# Substitutions in a helical minibinder against a DUF4376 domain-containing protein

The binder covers one face of a helix in its target, a DUF4376 domain-containing protein, along with the adjoining strands and loops. The helix presents a phenylalanine among arginines and lysines, while the neighbouring surface includes several small side chains.

Target sequence: MPTITKIAKLTSPLRQIRFEAERRITKGIFVNGSPFRCDEVSSQRVGEIVQAFADELIDEDGVRFATAAGVLMTLTSEAQARLIFDAMRHYRQACLAVSAQLQTDPPTVISDDAHWPVPESVTV

Starting binder sequence: GNLTDEEYLQQDDEILAKYMKKFSKNYAKMAKEAAKLFEKDPDLQSPAHQKLRAKYDRKEKKLMAQLDKELAELDARY

Computed backbone of the complex, before any changes:
């Protein structure tokens, strides 16, 4: 049984696991081979594009957006935007699920790629 | 080791915050270089883009090793 230092020793690995999940979510997925962040702001922005297509506010020229690398892309349909949005949510949820699992029994090497989801790749 | 629980957790938080900034800066530098390269080489799978990503992957792995080292040194002081 742990002693007076128990809480600090148990808490530090949990903080490190949550940090690692956030680091991976921020690096994100790949869209047309370019890195694309899955953080809250990025997810919200793509969700707004999906909604704008659904509301028919985007004409035939589409909407432009930039990946994390500054690569400009054009989306011309709700289906394209939704493909990206769904992949972002899936990857984020997978990372958070791994984070929750690891927090129940923290591994020695938290950053080992074998613990974590492989980033998705979307082509549009 | 002579750190209190509070000192340990505070230093743990400080180390993690420092490295989140370093990872973010490394990623931002890669993004700037990739944007400039894209202007003259729009093939994201070209050898030049692959080389650029590999450069920053190596820098990221160095940051991960430094983070692991600092966390291990903190544990040793505790």
């Amino acid at each position: 049984m742990p002693t007076i230092t128990k809480i600090a020793k148990l808490t530090s690995p949990l903080r490190q696991i949550r940090f690692e999940a956030e680091r991976r979510i921020t690096k994100g997925i790949f869209v047309n081979g370019s890195p694309f962040r899955c953080d809250e702001v990025s997810s919200q922005r793509v969700g707004e594009i999906v909604q704008a297509f659904a509301d028919e506010l985007i004409d035939e020229d589409g909407v432009r957006f930039a990946t994390a690398a500054g690569v400009l892309m054009t989306l011309t349909s709700e289906a394209q935007a939704r493909l990206i949005f769904d992949a972002m949510r899936h990857y984020r949820q997978a990372c958070l699920a791994v984070s929750a699992q690891l927090q129940t029994d923290p591994p020695t090497v938290i950053s080992d790629d074998a613990h974590w989801p492989v980033p998705e790749s979307v082509t549009v | 080791g002579n750190l209190t629980d509070e000192e340990y957790l505070q230093q743990d938080d400080e180390i993690l915050a420092k490295y989140m900034k370093k990872f973010s800066k490394n990623y931002a530098k890669m993004a700037k270089e990739a944007a400039k390269l894209f202007e003259k080489d729009p093939d994201l799978q070209s050898p030049a883009h692959q080389k650029l990503r590999a450069k920053y992957d190596r820098k990221e792995k160095k940051l991960m090793a430094q983070l692991d080292k600092e966390l291990a040194e903190l544990d040793a002081r505790y």

The 78-residue binder makes most of its contacts through its first helix, with support from its second. All structures and effects on binding described here are computed rather than measured. Each mutant is compared with the baseline, the best design up to that point. Residues belong to the binder unless marked as the target's.

## Leu9Ile, Met20Asp and Glu60Trp

The mutant carrying Leu9Ile, Met20Asp and Glu60Trp is predicted to bind more weakly. In the baseline, Leu9 lies against target Ala8, Thr11 and Arg15, Met20 covers target Phe19, Glu22 and Arg23, and Glu60 forms salt bridges with target Arg23 and Lys27. Tryptophan cannot supply those charge pairs, which may contribute, but the mutant cannot be placed reliably on the target.

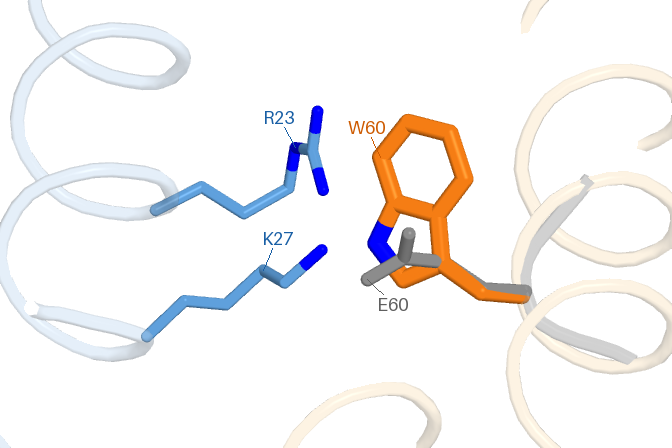
Glu60Trp, overlaid on the baseline pose near target Arg23 and Lys27, with the old side chain gray, the new one orange and target residues blue. Dashes in these pictures mark polar contacts in a single prediction; a bond that most other predictions lack is treated as absent in the text.

## Phe23Ala, Phe38Val and Met64Tyr

With Phe23Ala, Phe38Val and Met64Tyr, predicted affinity decreases. Phe23 originally rests against target Phe19 and Arg23, and Phe38 against target Val71, while Met64 only grazes the surface. Shrinking both first-helix aromatics plausibly sacrifices nonpolar packing, although the new binding geometry is uncertain.

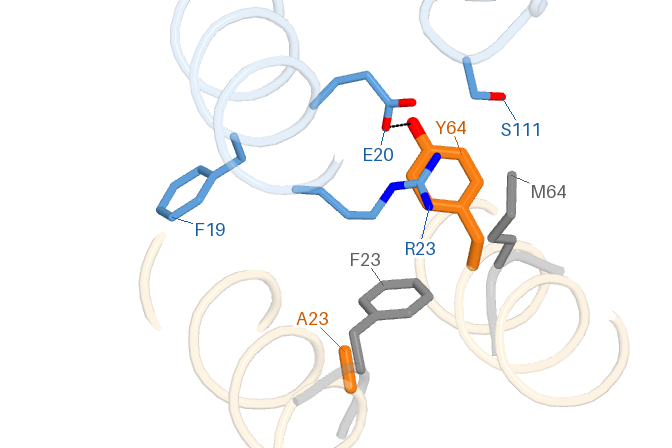
Met64Tyr and Phe23Ala with target Phe19, Glu20, Arg23 and Ser111.

## Met20Gln, Phe23Gln and Ala31Phe

The combination of Met20Gln, Phe23Gln and Ala31Phe ranks lower than the baseline. Polar amides replace the hydrophobic pair beside target Phe19, and a large ring replaces the methyl group next to target Ala69. Poorer packing or crowding could be responsible, but the model yields no dependable arrangement to tell them apart.

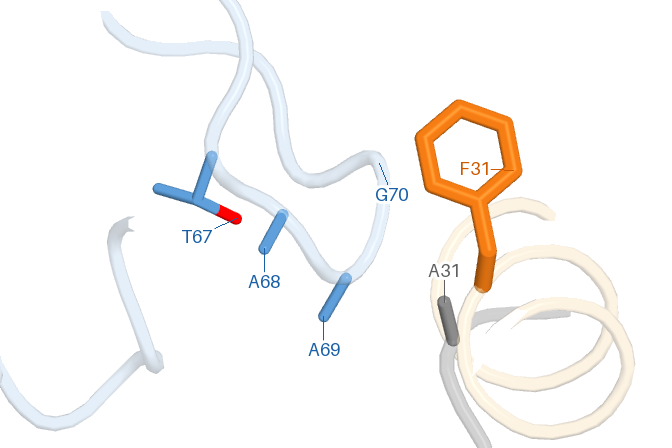
Ala31Phe with target Thr67, Ala68, Ala69 and Gly70.

## Met20Asp, Met64Glu and Tyr78Arg

Met20Asp, Met64Glu and Tyr78Arg leave predicted affinity about the same, and the baseline stands. Of the methionine's partners, Asp20 keeps only target Phe19, and the terminal Arg78 gives up the tyrosine's contacts with target Ala8 and Lys9. Glu64 gains a salt bridge to target Arg23 but approaches the like charges of target Glu20 and Asp113. Gains and losses may offset each other.

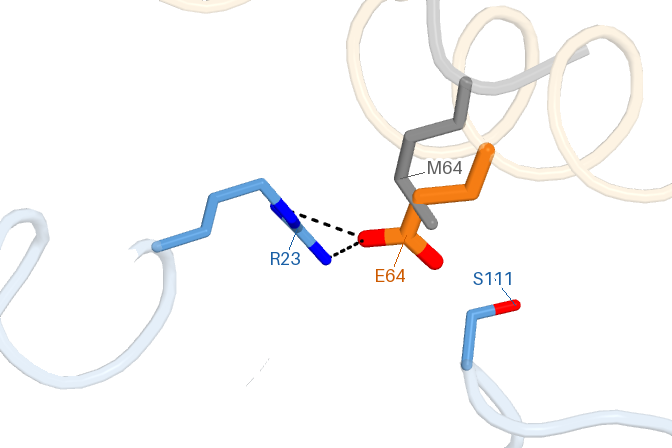
Met64Glu beside target Arg23 and Ser111.

## Asp12Leu, Ala28Asp and Gln66Lys

The modelled interaction gets much stronger with Asp12Leu, Ala28Asp and Gln66Lys. In the first helix, position 12 exchanges a hydrogen bond to target Ser12 for packing against target Ser12 and Arg15. Leucine may suit this site because it can lie along an arginine's aliphatic stem without the cost of burying a charge. Asp28 forms a salt bridge with target Arg37 where alanine had no lasting contact, while position 66 has no stable target partner before or after. The individual contributions are unresolved, and all three substitutions enter the baseline.

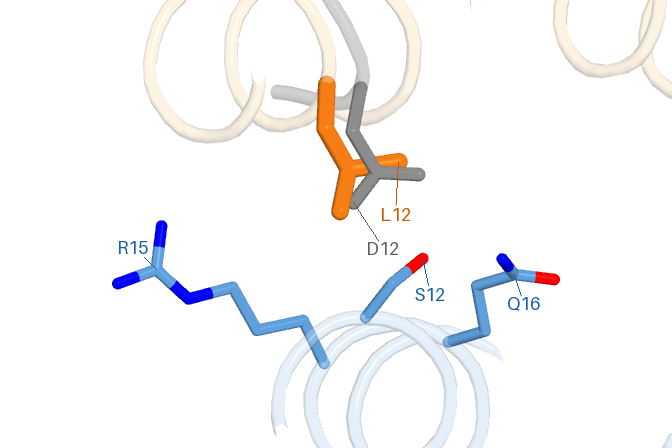
Asp12Leu among target Ser12, Arg15 and Gln16.

## Leu9Tyr, Asp28Leu and Leu44Asn

The mutant with Leu9Tyr, Asp28Leu and Leu44Asn is predicted to bind far more tightly. Tyr9 preserves the leucine's packing against target Ala8, Thr11 and Arg15, and adds hydrogen bonds to target Thr11 and the backbone of target Ala8. Leu28 trades the salt bridge for nonpolar contact with target Ala68 and Ala69. In the loop between the binder's helices, Asn44 leaves target Ser34 and Val71, lies against target Asn32 and Gly33, and hydrogen-bonds to target Thr123.

Tyr27 also shifts, gaining a hydrogen bond to target Arg23. Added hydrogen bonding and a better nonpolar fit may both help, though no substitution is isolated. All three are carried forward, joining Leu12 and Lys66.

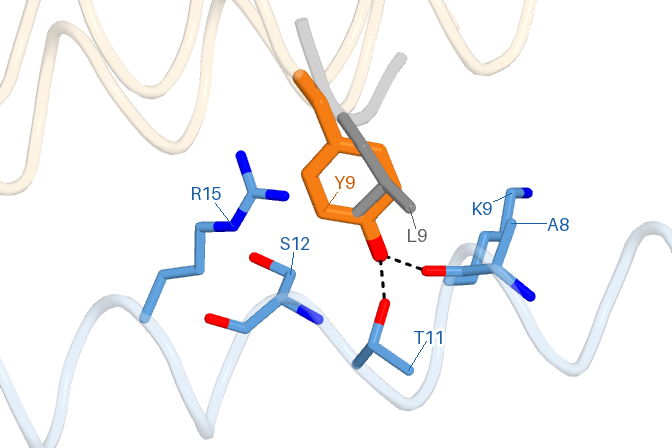
Leu9Tyr with target Ala8, Lys9, Thr11, Ser12 and Arg15.

## Ala34Gln, Asn44Ser and Met64Glu

Together, Ala34Gln, Asn44Ser and Met64Glu are strongly disfavored by the calculation. Gln34 replaces contact with target Ser34 by a hydrogen bond to the backbone of target Gly33, and Glu64 again pairs with target Arg23. However, the shorter Ser44 loses the asparagine's contacts, and the hydrogen bonds from Ser24 to target Arg37 and from Tyr27 to target Arg23 disappear. The new polar contacts apparently fail to compensate.

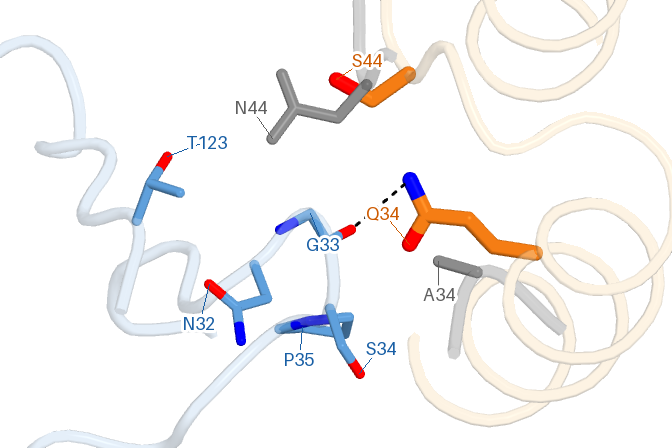
Ala34Gln and Asn44Ser near target Asn32, Gly33, Ser34, Pro35 and Thr123.

## Ser24Tyr, Ala31Ser and Leu71Met

The Ser24Tyr, Ala31Ser and Leu71Met mutant ranks about level with the baseline and is not adopted. Tyr24 still hydrogen-bonds to target Arg37, adding packing there and against target Thr26. Ser31 retains the backbone hydrogen bond to target Ser34, and Met71 remains against target Gln16. Each replacement preserves its predecessor's role, which may explain the tolerance.

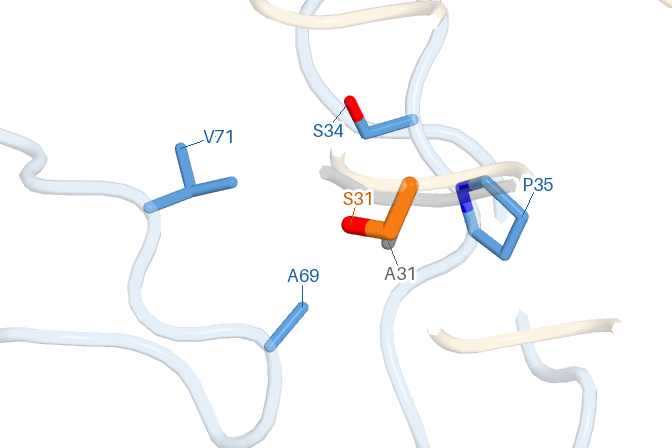
Ala31Ser with target Ser34, Pro35, Ala69 and Val71.

## Asp13Tyr, Ala35Ser and Phe38Tyr

Predicted affinity is essentially unchanged by Asp13Tyr, Ala35Ser and Phe38Tyr, so the baseline is retained. Positions 35 and 38 keep their respective contacts with target Val71 and Asn32. Tyr13 forfeits the salt bridge to target Arg15, and Asn44 loses its hydrogen bond to target Thr123, suggesting that neither interaction is indispensable.

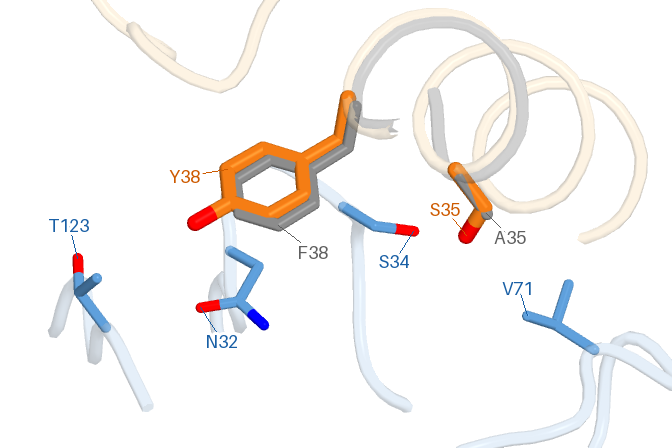
Ala35Ser and Phe38Tyr near target Asn32, Ser34, Val71 and Thr123.

## Asp13Arg, Ala34Ile and Tyr78Leu

With Asp13Arg, Ala34Ile and Tyr78Leu, the modelled interaction gets much weaker. Arg13 puts a positive charge beside target Arg15, the aspartate's former partner. The branched Ile34 meets target Pro35 instead of target Ser34, while Leu78 maintains contact with target Lys9. Ser24 and Tyr27 lose their hydrogen bonds. Since the Asp13Tyr mutant tolerates losing the salt bridge, repulsion or added bulk at position 34 is a likelier cause.

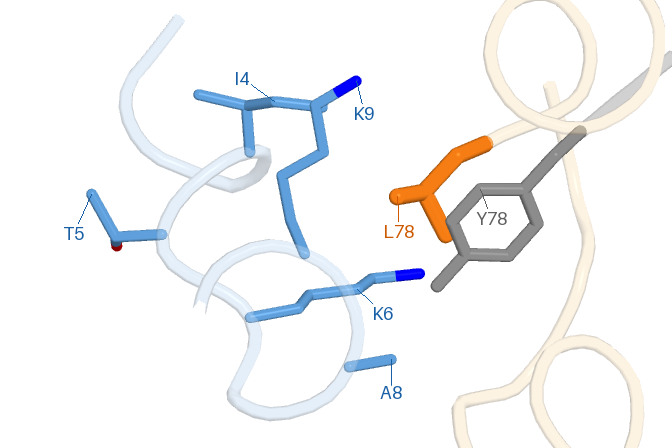
Tyr78Leu with target Ile4, Thr5, Lys6, Ala8 and Lys9.

## Tyr9Met, Met20Val and Tyr27Gln

Tyr9Met, Met20Val and Tyr27Gln decrease predicted affinity. Met9 lacks the tyrosine's hydrogen bonds and only brushes target Ala8 and Thr11. Val20 reaches target Phe19 alone. Gln27 hydrogen-bonds to the backbone of target Lys27 but relinquishes target Arg23 and Thr26. Reduced coverage along the target helix probably accounts for the decline.

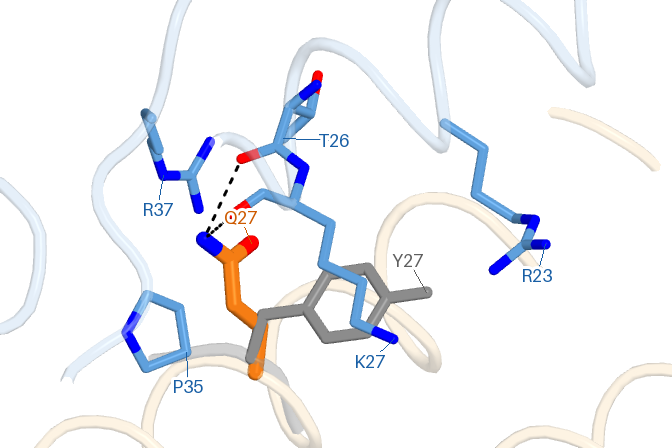
Tyr27Gln among target Arg23, Thr26, Lys27, Pro35 and Arg37.

## Tyr9Ala, Leu16Trp and Phe23Tyr

The mutant bearing Tyr9Ala, Leu16Trp and Phe23Tyr is predicted to bind far more weakly. Ala9 retains none of the tyrosine's packing or hydrogen bonds. Trp16 keeps target Phe19 but loses target Arg15, and Tyr23 keeps target Arg23 but loses target Phe19. The truncation is a plausible contributor, though the enlarged side chains may also fit poorly.

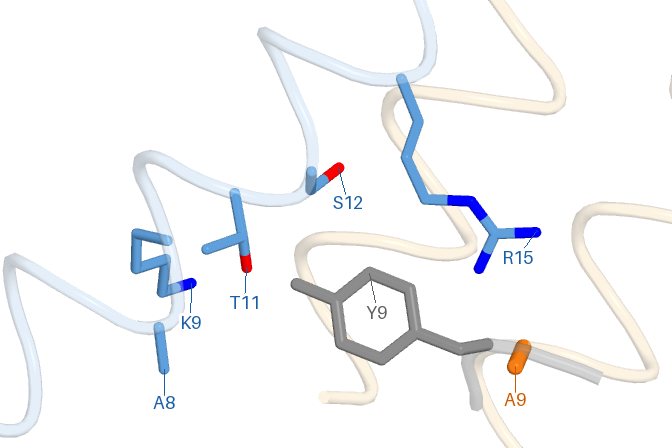
Tyr9Ala with target Ala8, Lys9, Thr11, Ser12 and Arg15.

## Phe23Met, Phe38Leu and Leu71Ala

Combining Phe23Met, Phe38Leu and Leu71Ala gives a mutant that ranks far lower. Met23 touches target Arg23 but no longer target Phe19, while Leu38 and Ala71 disengage from target Asn32 and Gln16, respectively. All three replacements remain nonpolar, which suggests that shape and reach matter beyond hydrophobicity.

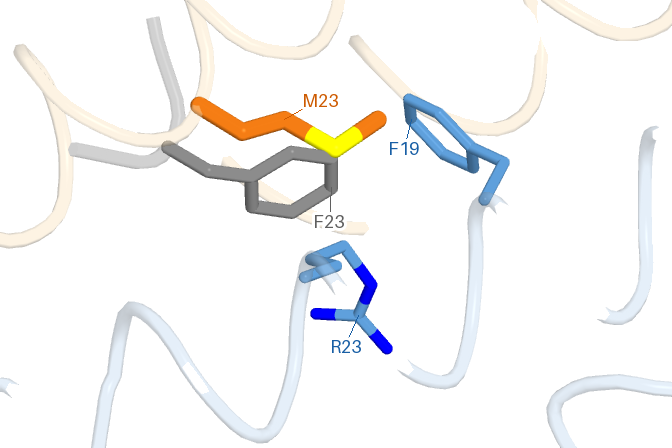
Phe23Met beside target Phe19 and Arg23.

## Leu12Met, Tyr19Glu and Glu60Asn

Predicted affinity decreases sharply with Leu12Met, Tyr19Glu and Glu60Asn. Met12 keeps the leucine's partners, and position 19 remains marginal to the interface. The neutral Asn60 loses the salt bridges to target Arg23 and Lys27, and Phe23 slips off target Phe19. Lost charge pairing is a reasonable explanation, consistent with the mutant containing Glu60Trp.

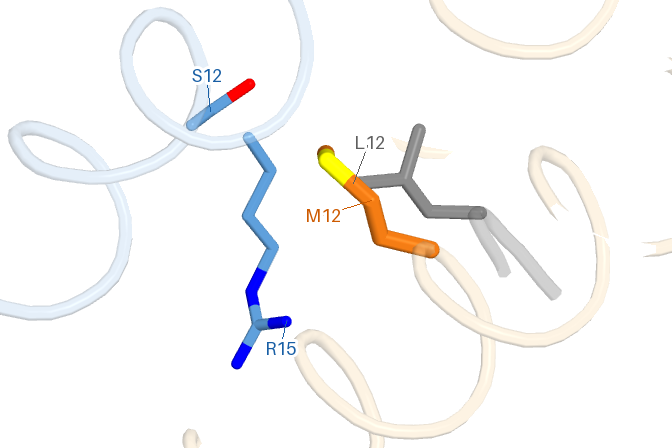
Leu12Met beside target Ser12 and Arg15.

## Asp5Glu, Phe38Ile and Asp57Asn

The calculation disfavors the set Asp5Glu, Phe38Ile and Asp57Asn. Position 5 loses only a glancing contact with target Ala8. Ile38 no longer meets target Asn32, and Asn57, in the second helix, gives up a salt bridge to target Lys27. The latter two losses seem more likely to matter.

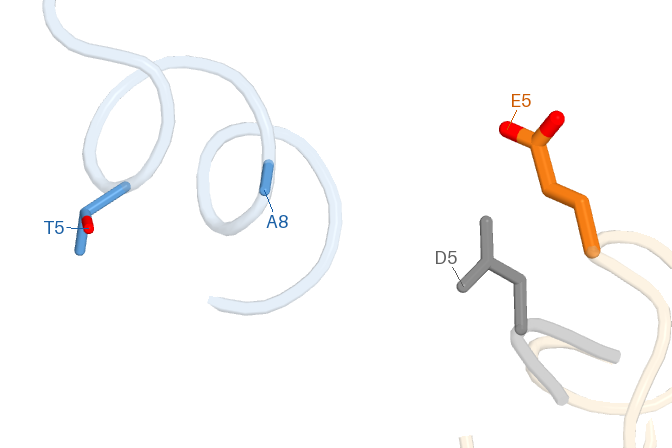
Asp5Glu near target Thr5 and Ala8.

## Phe23Trp, Phe38Gln and Leu71Ile

The modelled interaction gets weaker with Phe23Trp, Phe38Gln and Leu71Ile. Trp23 stays on target Arg23 but exchanges target Phe19 for target Thr26 and Lys27. Gln38 replaces packing against target Asn32 with a hydrogen bond to its backbone, and Ile71 still meets target Gln16. Altered aromatic packing may contribute, as may the loss of the Ser24 and Tyr27 hydrogen bonds.

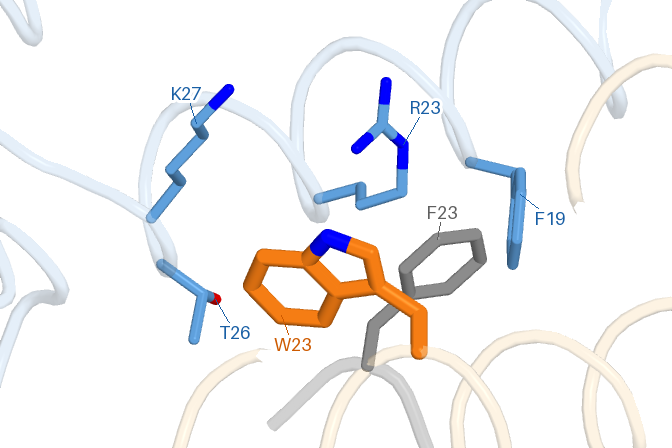
Phe23Trp among target Phe19, Arg23, Thr26 and Lys27.

## The resulting design and the target's preferences

The best design carries Leu9Tyr, Asp12Leu, Ala28Leu, Leu44Asn and Gln66Lys relative to the start. It is predicted to bind far more tightly than the starting binder, and its interface is modelled with confidence.

Final binder sequence: GNLTDEEYYQQLDEILAKYMKKFSKNYLKMAKEAAKLFEKDPDNQSPAHQKLRAKYDRKEKKLMAKLDKELAELDARY

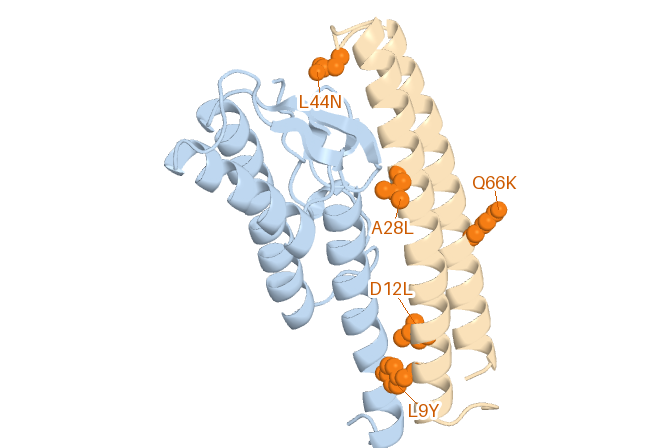
The whole final complex, with the target pale blue, the binder pale orange and side chains that differ from the start as orange spheres.

Because every mutant combines substitutions, preferences at single positions remain inferences. Along the target helix, the predictions favor tyrosine at position 9 for both packing and hydrogen bonding, followed by nonpolar Leu12, Leu16, Met20 and Phe23 over target Arg15, Phe19 and Arg23. Phenylalanine appears particularly suited to position 23, since every mutant replacing it ranks lower. In the second helix, acidic residues at 57 and 60 are favored opposite target Lys27 and Arg23.

Toward the target's loops, the predictions favor leucine at 28, a small residue at 34, an aromatic ring at 38 and asparagine at 44. They also favor preserving hydrogen bonds from positions 24 and 27 to target Arg37 and Arg23, which repeatedly vanish in lower-ranking mutants. They argue against placing positive charge beside target Arg15, removing the second helix's acidic contacts, and trimming the aromatic side chains at positions 9, 23, 27 and 38.